# Shaping a minibinder for a DUF6514 family protein

The binder covers a surface of its target, a DUF6514 family protein from uncultured Oscillibacter sp., made of β-strands, neighbouring loops and a largely hydrophobic helix face.

Target sequence: MSGNDAHSSGHTYQYELYQMASAGSSSPYGILGRERLGGAWATVAVIAAFSDNREAVMRLAEKCTDLQLSPGQLLDVVSDFIAQESMDAPSRRKRGTQ

Starting minibinder, 89 residues: MEEKEEFWENLNYSAYFRYRGGFVTVTVERKPSSSSPAYRFSFIAPPNAKDEDILEAFREFAQEALPDLGPDPEELEELLRRFLRRVRR

This is the structural model for those sequences.
Amino acid sequence: MSGNDAHSSGHTYQYELYQMASAGSSSPYGILGRERLGGAWATVAVIAAFSDNREAVMRLAEKCTDLQLSPGQLLDVVSDFIAQESMDAPSRRKRGTQ
Amino acid sequence: MEEKEEFWENLNYSAYFRYRGGFVTVTVERKPSSSSPAYRFSFIAPPNAKDEDILEAFREFAQEALPDLGPDPEELEELLRRFLRRVRR
């Protein structure tokens, strides 16, 4: 099946949703990255438990895969995602006295 | 910005622990050998995760990645636990 699995054969990195099985966290979703090493996929990065939005994290993982994001850049991407999530959640933004 | 780091190494692998901006990173790199290529992974915990949840996630992840890591997962977990206590007390 050497040529028929083109996205697997042509990709160096793949990213997918990661969910902690044992956590009761309010933000249980993370992202897991794999690298193709020696003809097999190996997990090379995990950022655990950073979001409660399953679909947004799945879209992020798909985007990281499509872009072939290097695992060394994953933290920067997730940090931006966390910051954007905070801005998009109006209940978290407050107008206090200053 | 406050940043804390620890480095640990033996014959087969190195582990680098970093705390910055509330994130905890564990980077493990297996050295190449005649039967195994160099291999590296990073485990990252966000600022709001509890230490117990971080350690449980790391243990679950290490169980999936063991053949590619080479290190003793119990030893790495102990090192991570000590690091977490120093940076998040």

All structures and outcomes here are computed, not measured, and come from comparing predicted interfaces. Each candidate is built on, and compared with, the best design so far, our working design. Target residues are always marked as such; all others are the binder's.

## Candidate 1

Q: How does p.Phe23Glu with p.Ser42Tyr stack up against the starting design?

A: Behind it in predicted binding. Phe23 originally rests on target Leu75 and Ile82, while Ser42 pairs its backbone with target Val44 and Val46. The candidate cannot be placed reliably, so its contacts are unknown and neither change can be singled out.

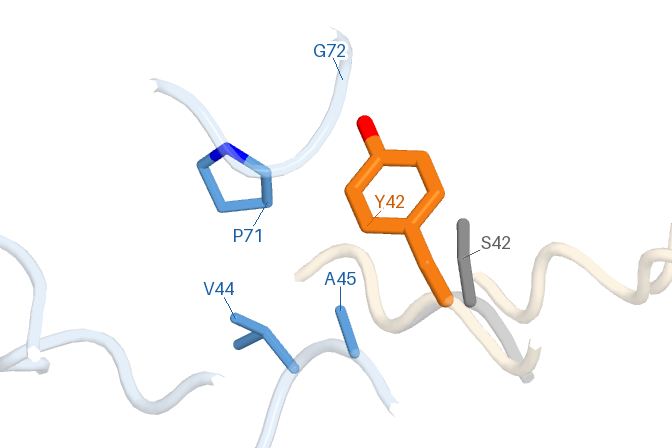
The p.Ser42Tyr variant is laid onto the earlier pose near target Val44 and Ala45, with the old side chain gray, the new orange and the target's residues blue. In every panel, a dashed line is a polar contact in that particular model; some don't hold up in repeat predictions, and the text doesn't count them.

## Candidate 2

Q: Should p.Ser42Thr be avoided?

A: No, it boosts predicted binding and enters the working design. Thr42 keeps serine's backbone hydrogen bonds to target Val44 and Val46. Threonine's β-branched side chain favours strands, which may steady that pairing.

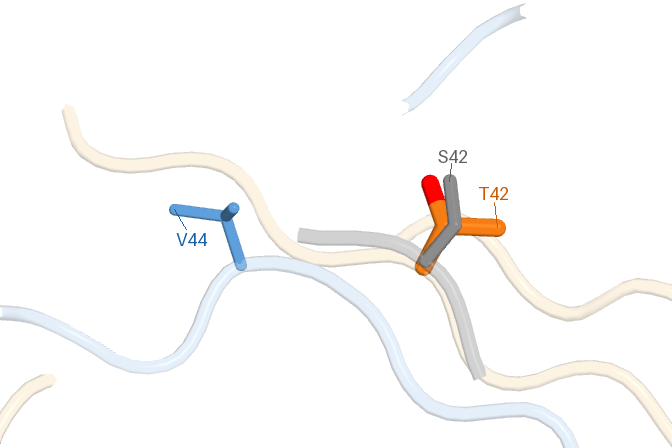
Here p.Ser42Thr appears beside target Val44.

## Candidate 3

Q: Would you expect p.Phe41Ala to help the binder engage the target?

A: Yes, it is predicted to help, and we keep it. Alanine touches target Val44 from the pairing strand, as phenylalanine did. Glu64 gains contacts with target Leu32 and Thr43 while Tyr39 and Phe43 lose some, so the cause is unclear.

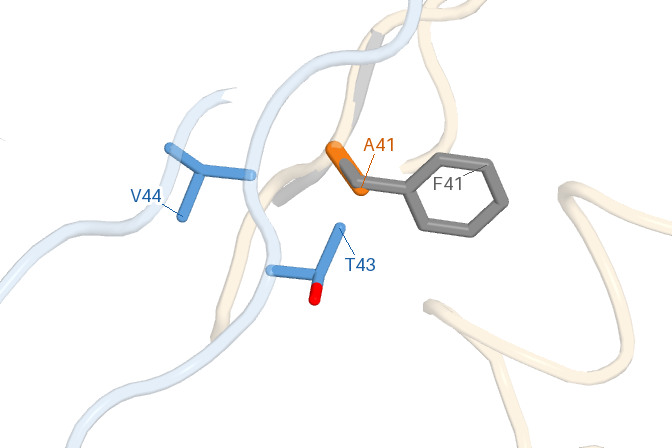
Target Thr43 and Val44 are drawn with p.Phe41Ala.

## Candidate 4

Q: Is p.Pro46Glu with p.Glu56Asp an upgrade over the working design?

A: No, it is a large predicted downgrade. Pro46, in a loop, lies against target Ala48 and Phe50, whereas glutamate only grazes the target. Either acid at helix position 56 merely brushes target Ser22. The binder shifts, and Ile44 loses its backbone bond to target Ala48. Proline's rigidity may matter, though neither change is tested alone.

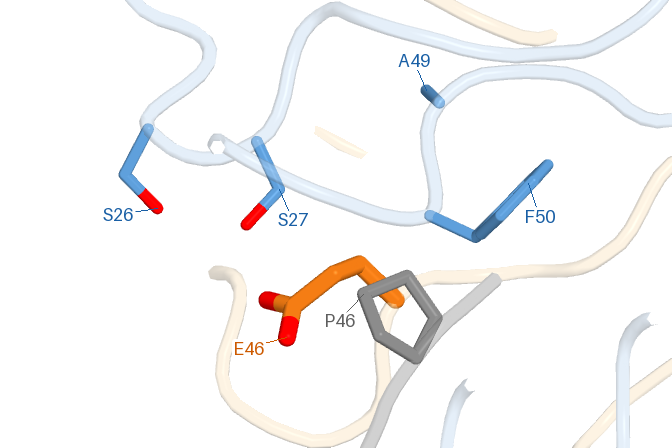
The old binder is laid onto the new pose to show p.Pro46Glu near target Ser26, Ser27, Ala49 and Phe50.

## Candidate 5

Q: Is the effect of p.Phe61Val with p.Ala65Glu on affinity enhancing, neutral or detrimental?

A: Neutral, as modelled, so the working design stands. On the binder's helix, Val61 keeps target Val46 and adds target Tyr18. Alanine at 65 simply touched target Thr43; glutamate hydrogen-bonds to it, reaches target Leu32 and forms a salt bridge with target Arg34. Glu64 loses those same interactions, suggesting an even trade.

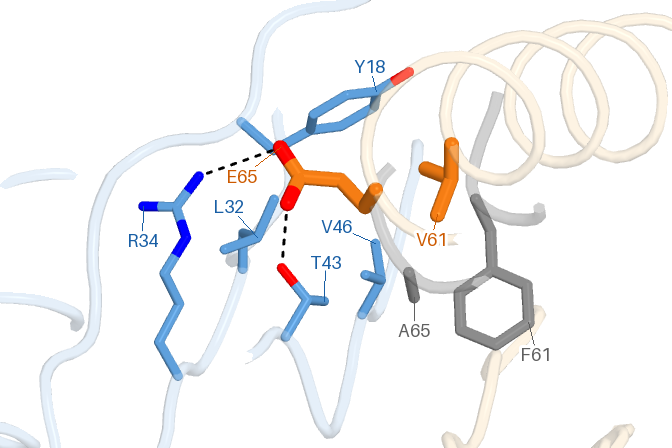
Both p.Ala65Glu and p.Phe61Val appear with target Tyr18, Leu32, Arg34, Thr43 and Val46.

## Candidate 6

Q: Which binds more strongly, p.Ala41Tyr with p.Glu56Lys or the working design?

A: The working design, by a wide predicted margin. Tyr41 retains alanine's contact with target Val44, but Lys56 gives up a faint touch on target Ser22. Glu60 loses its hydrogen bond to target Tyr18, and Glu64 its salt bridge to target Arg34. Either change could be responsible.

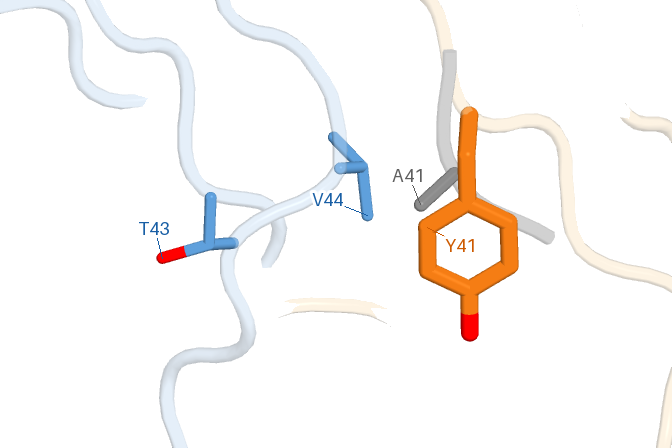
This view shows p.Ala41Tyr with target Thr43 and Val44.

## Candidate 7

Q: How does p.Glu60Asn compare with the working design?

A: It falls behind in predicted binding. From the helix, Glu60 lies on target Met20 and hydrogen-bonds to target Tyr18 and the backbone of target Ala21. Asparagine only skims target Tyr18, probably because it is a carbon shorter.

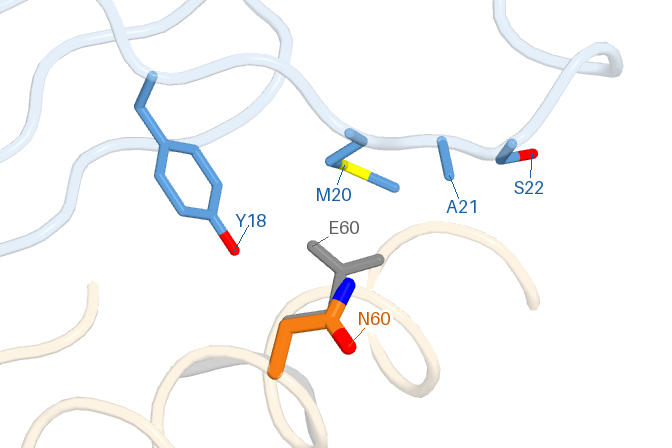
Target Tyr18, Met20, Ala21 and Ser22 accompany p.Glu60Asn.

## Candidate 8

Q: Should p.Ala65Glu be avoided in this working design?

A: Yes, predicted binding drops. Glutamate adds a hydrogen bond to alanine's contact with target Thr43, but Glu64 lets go of target Leu32 and Arg34, and Glu60 loses its bond to target Tyr18. Here the losses seem to outweigh the gain.

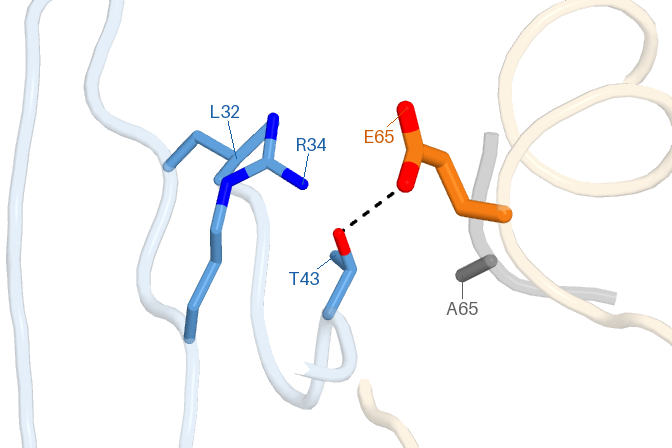
Here p.Ala65Glu appears with target Leu32, Arg34 and Thr43.

## Candidate 9

Q: Would you expect p.Glu60Gln with p.Ala65Ile to help engagement?

A: Yes, the pair is predicted to help, and both carry forward. Gln60 keeps glutamate's length and its bond to target Ala21, now resting on target Tyr18 and bonding to the backbone of target Gln19 too. An amide both donates and accepts hydrogen bonds, which may suit exposed backbone. Ile65 offers target Thr43 more nonpolar surface than alanine did. The credit cannot be divided.

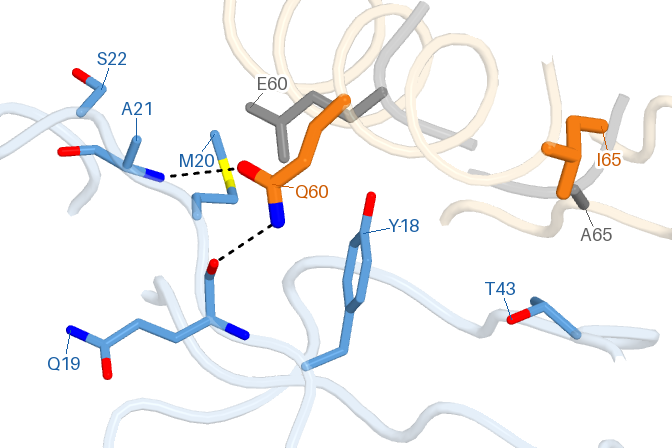
Both p.Glu60Gln and p.Ala65Ile are shown with target Tyr18, Gln19, Ala21 and Thr43.

## Candidate 10

Q: Is p.Phe23Trp with p.Tyr39His an upgrade?

A: Yes, a predicted upgrade, and both join the working design. Trp23 covers target Leu75 and Ile82 as phenylalanine did. His39, like tyrosine, touches target Ala42 and bonds to the backbone of target Thr43. A larger ring may suit the target's hydrophobic helix, but the unchanged partners leave the cause open.

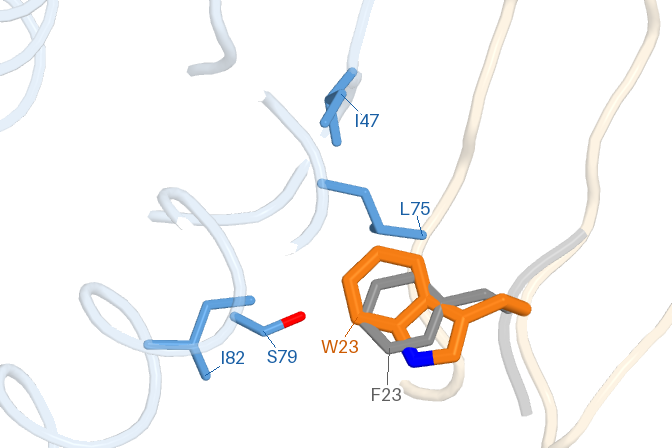
Target Ile47, Leu75, Ser79 and Ile82 are drawn with p.Phe23Trp.

## Candidate 11

Q: How would you classify p.Ala57Gln for affinity: enhancing, neutral or detrimental?

A: Detrimental, by prediction. This helix position keeps target Met20 and newly reaches target Ala48 and Ala49, but loses its backbone bond to target Tyr18. Pro46 and Asp53 also shed contacts, so the longer side chain may crowd its neighbours.

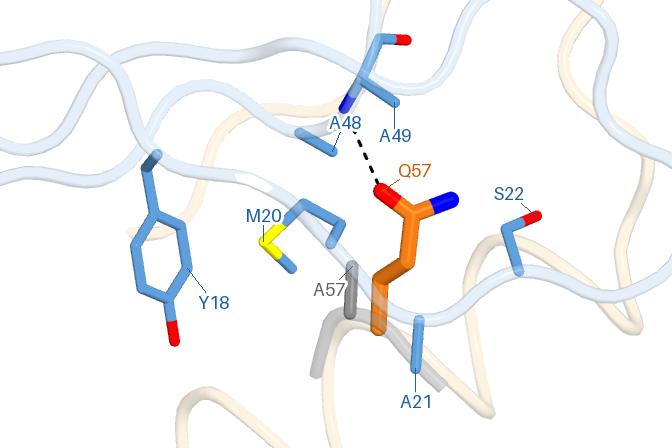
This view shows p.Ala57Gln with target Tyr18, Met20, Ala48 and Ala49.

## Candidate 12

Q: Which binds more strongly, the working design or a candidate with p.Phe7Val, p.Phe61Val and p.Ile65Glu?

A: The working design is predicted to be far stronger. Neither residue at position 7 holds a lasting target contact. Val61 touches target Tyr18 but lacks phenylalanine's backbone bond to it. Ile65 met only target Thr43, while Glu65 adds target Tyr18, Leu32 and a salt bridge to target Arg34. These contacts do not explain so large a drop.

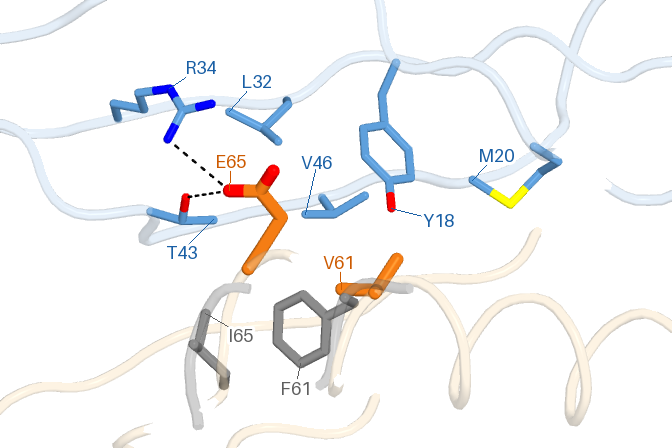
Both p.Ile65Glu and p.Phe61Val appear with target Tyr18, Leu32, Arg34, Thr43 and Val46.

## Candidate 13

Q: How does p.Phe61His stack up against the working design?

A: Roughly level in predicted binding, so Phe61 stays. Histidine keeps target Val46 and exchanges the backbone bond to target Tyr18 for packing against target Tyr18 and Leu32. Either ring apparently fits.

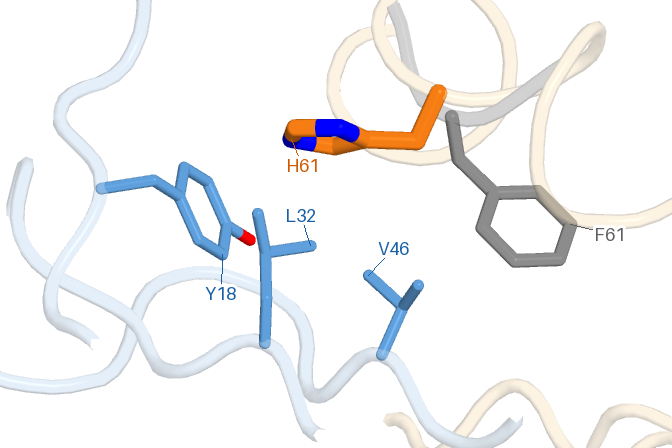
Target Tyr18, Leu32 and Val46 accompany p.Phe61His.

## Candidate 14

Q: Should p.Ala45Asp be avoided?

A: Yes, predicted binding drops sharply. Both residues scarcely reach target Ala48, yet Phe43 loses target Val46, and Asp53 loses target Met20 and its bond to target Ser25. Aspartate is charged and a poor strand former, so it may unsettle the pairing strand.

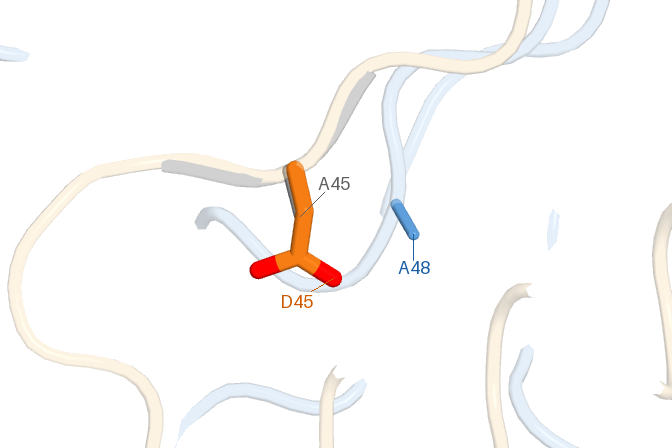
Here p.Ala45Asp appears beside target Ala48.

## Candidate 15

Q: Would you expect p.Trp23Phe, p.His39Tyr and p.Thr42Ser together to help engagement?

A: No, restoring these starting residues is predicted to hinder it greatly. Position 23 keeps target Ile82 but loses target Leu75, position 39 no longer bonds to target Thr43, and position 42 loses its backbone pairing with target Val44. This agrees with candidates 2 and 10.

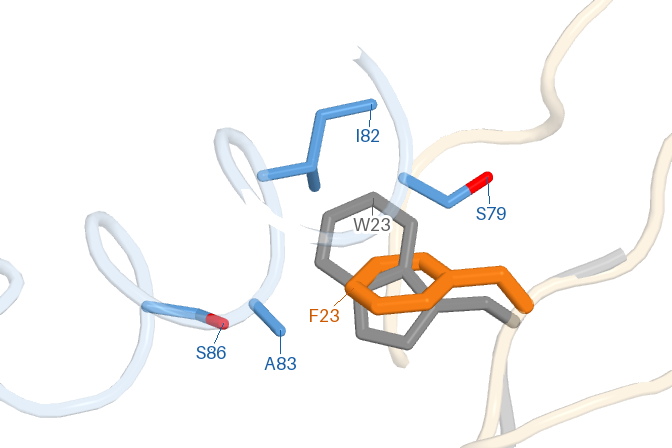
The old binder is laid onto the new pose to show p.Trp23Phe near target Ser79, Ile82, Ala83 and Ser86.

## Candidate 16

Q: Is p.Phe61Val with p.Ile65Glu an upgrade?

A: No, it is a predicted downgrade. Glu65 again reaches beyond target Thr43 to target Leu32 and Arg34, but position 61 loses its backbone bond to target Tyr18, and Phe43 and Asp53 lose contacts. Candidate 12 differs only by p.Phe7Val and falls further, suggesting that Phe7 supports the binder's own fold.

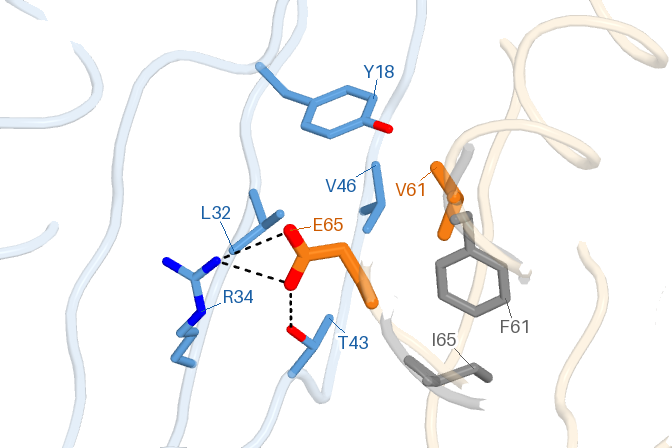
Target Tyr18, Leu32, Arg34, Thr43 and Val46 are drawn with p.Ile65Glu and p.Phe61Val.

## Candidate 17

Q: Is p.Ala41Gln enhancing, neutral or detrimental for affinity?

A: Strongly detrimental, as modelled. Glutamine abandons alanine's contact with target Val44 and bonds to the backbone of target Thr43, while His39 loses its own bond there. The two side chains may compete for one partner.

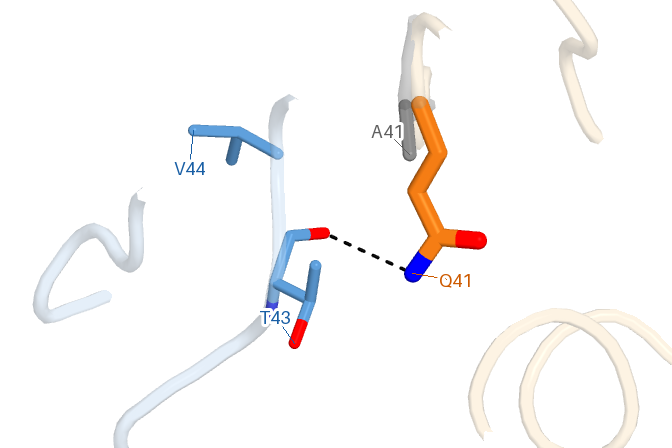
This view shows p.Ala41Gln with target Thr43 and Val44.

## Candidate 18

Q: Which binds more strongly, the working design or a candidate with p.Ala41Trp, p.Asp53Thr and p.Ile65Glu?

A: The candidate is predicted to be stronger, and we keep all three changes. Position 41 moves its packing from target Val44 to target Thr43. On the helix, Thr53 keeps target Met20 but releases target Ser25, and Glu65 adds a hydrogen bond to target Thr43. Threonine's methyl group may suit methionine, but no change is isolated, and earlier candidates with Glu65 show no gain.

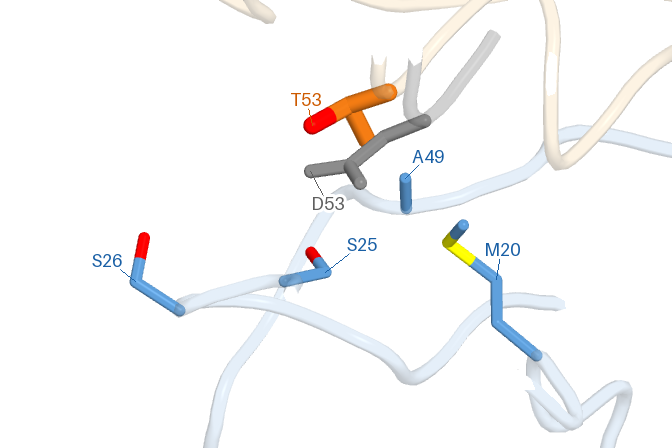
Target Met20, Ser25, Ser26 and Ala49 accompany p.Asp53Thr.

## Candidate 19

Q: How does p.His39Gly stack up against the working design?

A: Behind it in predicted binding. Histidine bonds to the backbone of target Thr43, whereas glycine makes no stable contact, and Trp41 slips off that residue too. The missing side chain and added flexibility may both loosen this end of the strand.

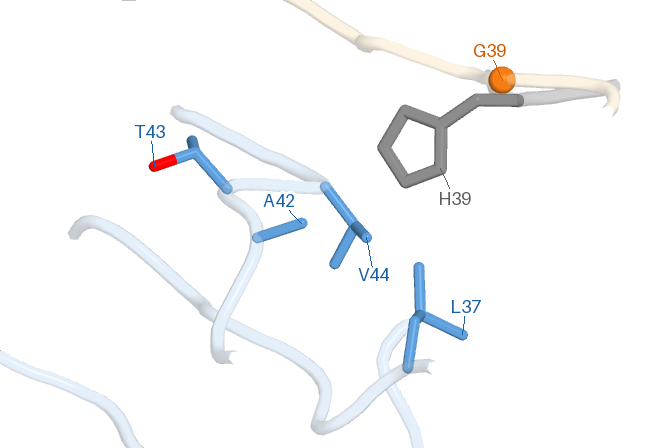
Here p.His39Gly appears with target Leu37, Ala42, Thr43 and Val44.

## The resulting design

Candidate 18 is the overall best, with a confidently modelled interface and far better predicted binding than the start. Relative to that start, it carries p.Phe23Trp, p.Tyr39His, p.Phe41Trp, p.Ser42Thr, p.Asp53Thr, p.Glu60Gln and p.Ala65Glu.

Final sequence: MEEKEEFWENLNYSAYFRYRGGWVTVTVERKPSSSSPAHRWTFIAPPNAKDETILEAFRQFAQEELPDLGPDPEELEELLRRFLRRVRR

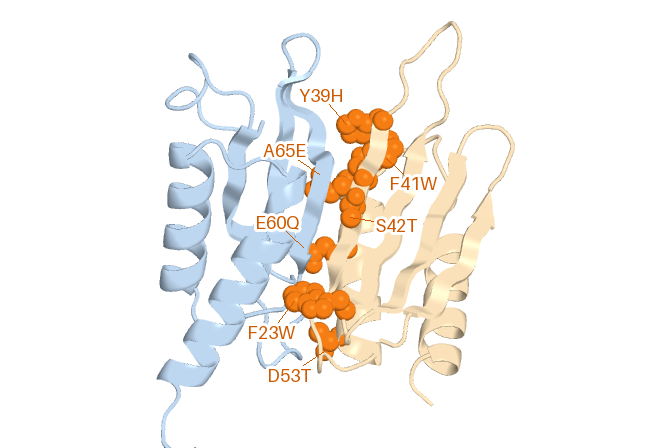
The whole final complex shows the target in pale blue and the binder in pale orange, with side chains that differ from the start as orange spheres.

## What this target wants

The predictions favour a binder strand that pairs its backbone with target Val44, Val46 and Ala48 through β-branched Thr42 and Ile44, followed by Pro46 against target Ala49 and Phe50. They also favour a large aromatic at 23 over target Leu75 and Ile82, and a side chain at 39 that can bond to the backbone of target Thr43.

On the binder's helix, the favoured design sets compact Thr53 and Ala57 against target Met20, and long, polar Gln60 against the backbone of target Gln19 and Ala21. Phenylalanine or histidine at 61 covers target Val46. Positions 41 and 65 appear to depend on context: Ala41 helps alone, while Trp41, Ile65 and Glu65 feature in gains only alongside other changes.

The predictions argue against glycine at 39, glutamine at 41 or 57, aspartate at 45 and asparagine at 60. They also caution against adding a hydrogen bond or salt bridge at the expense of contacts that neighbouring residues already make.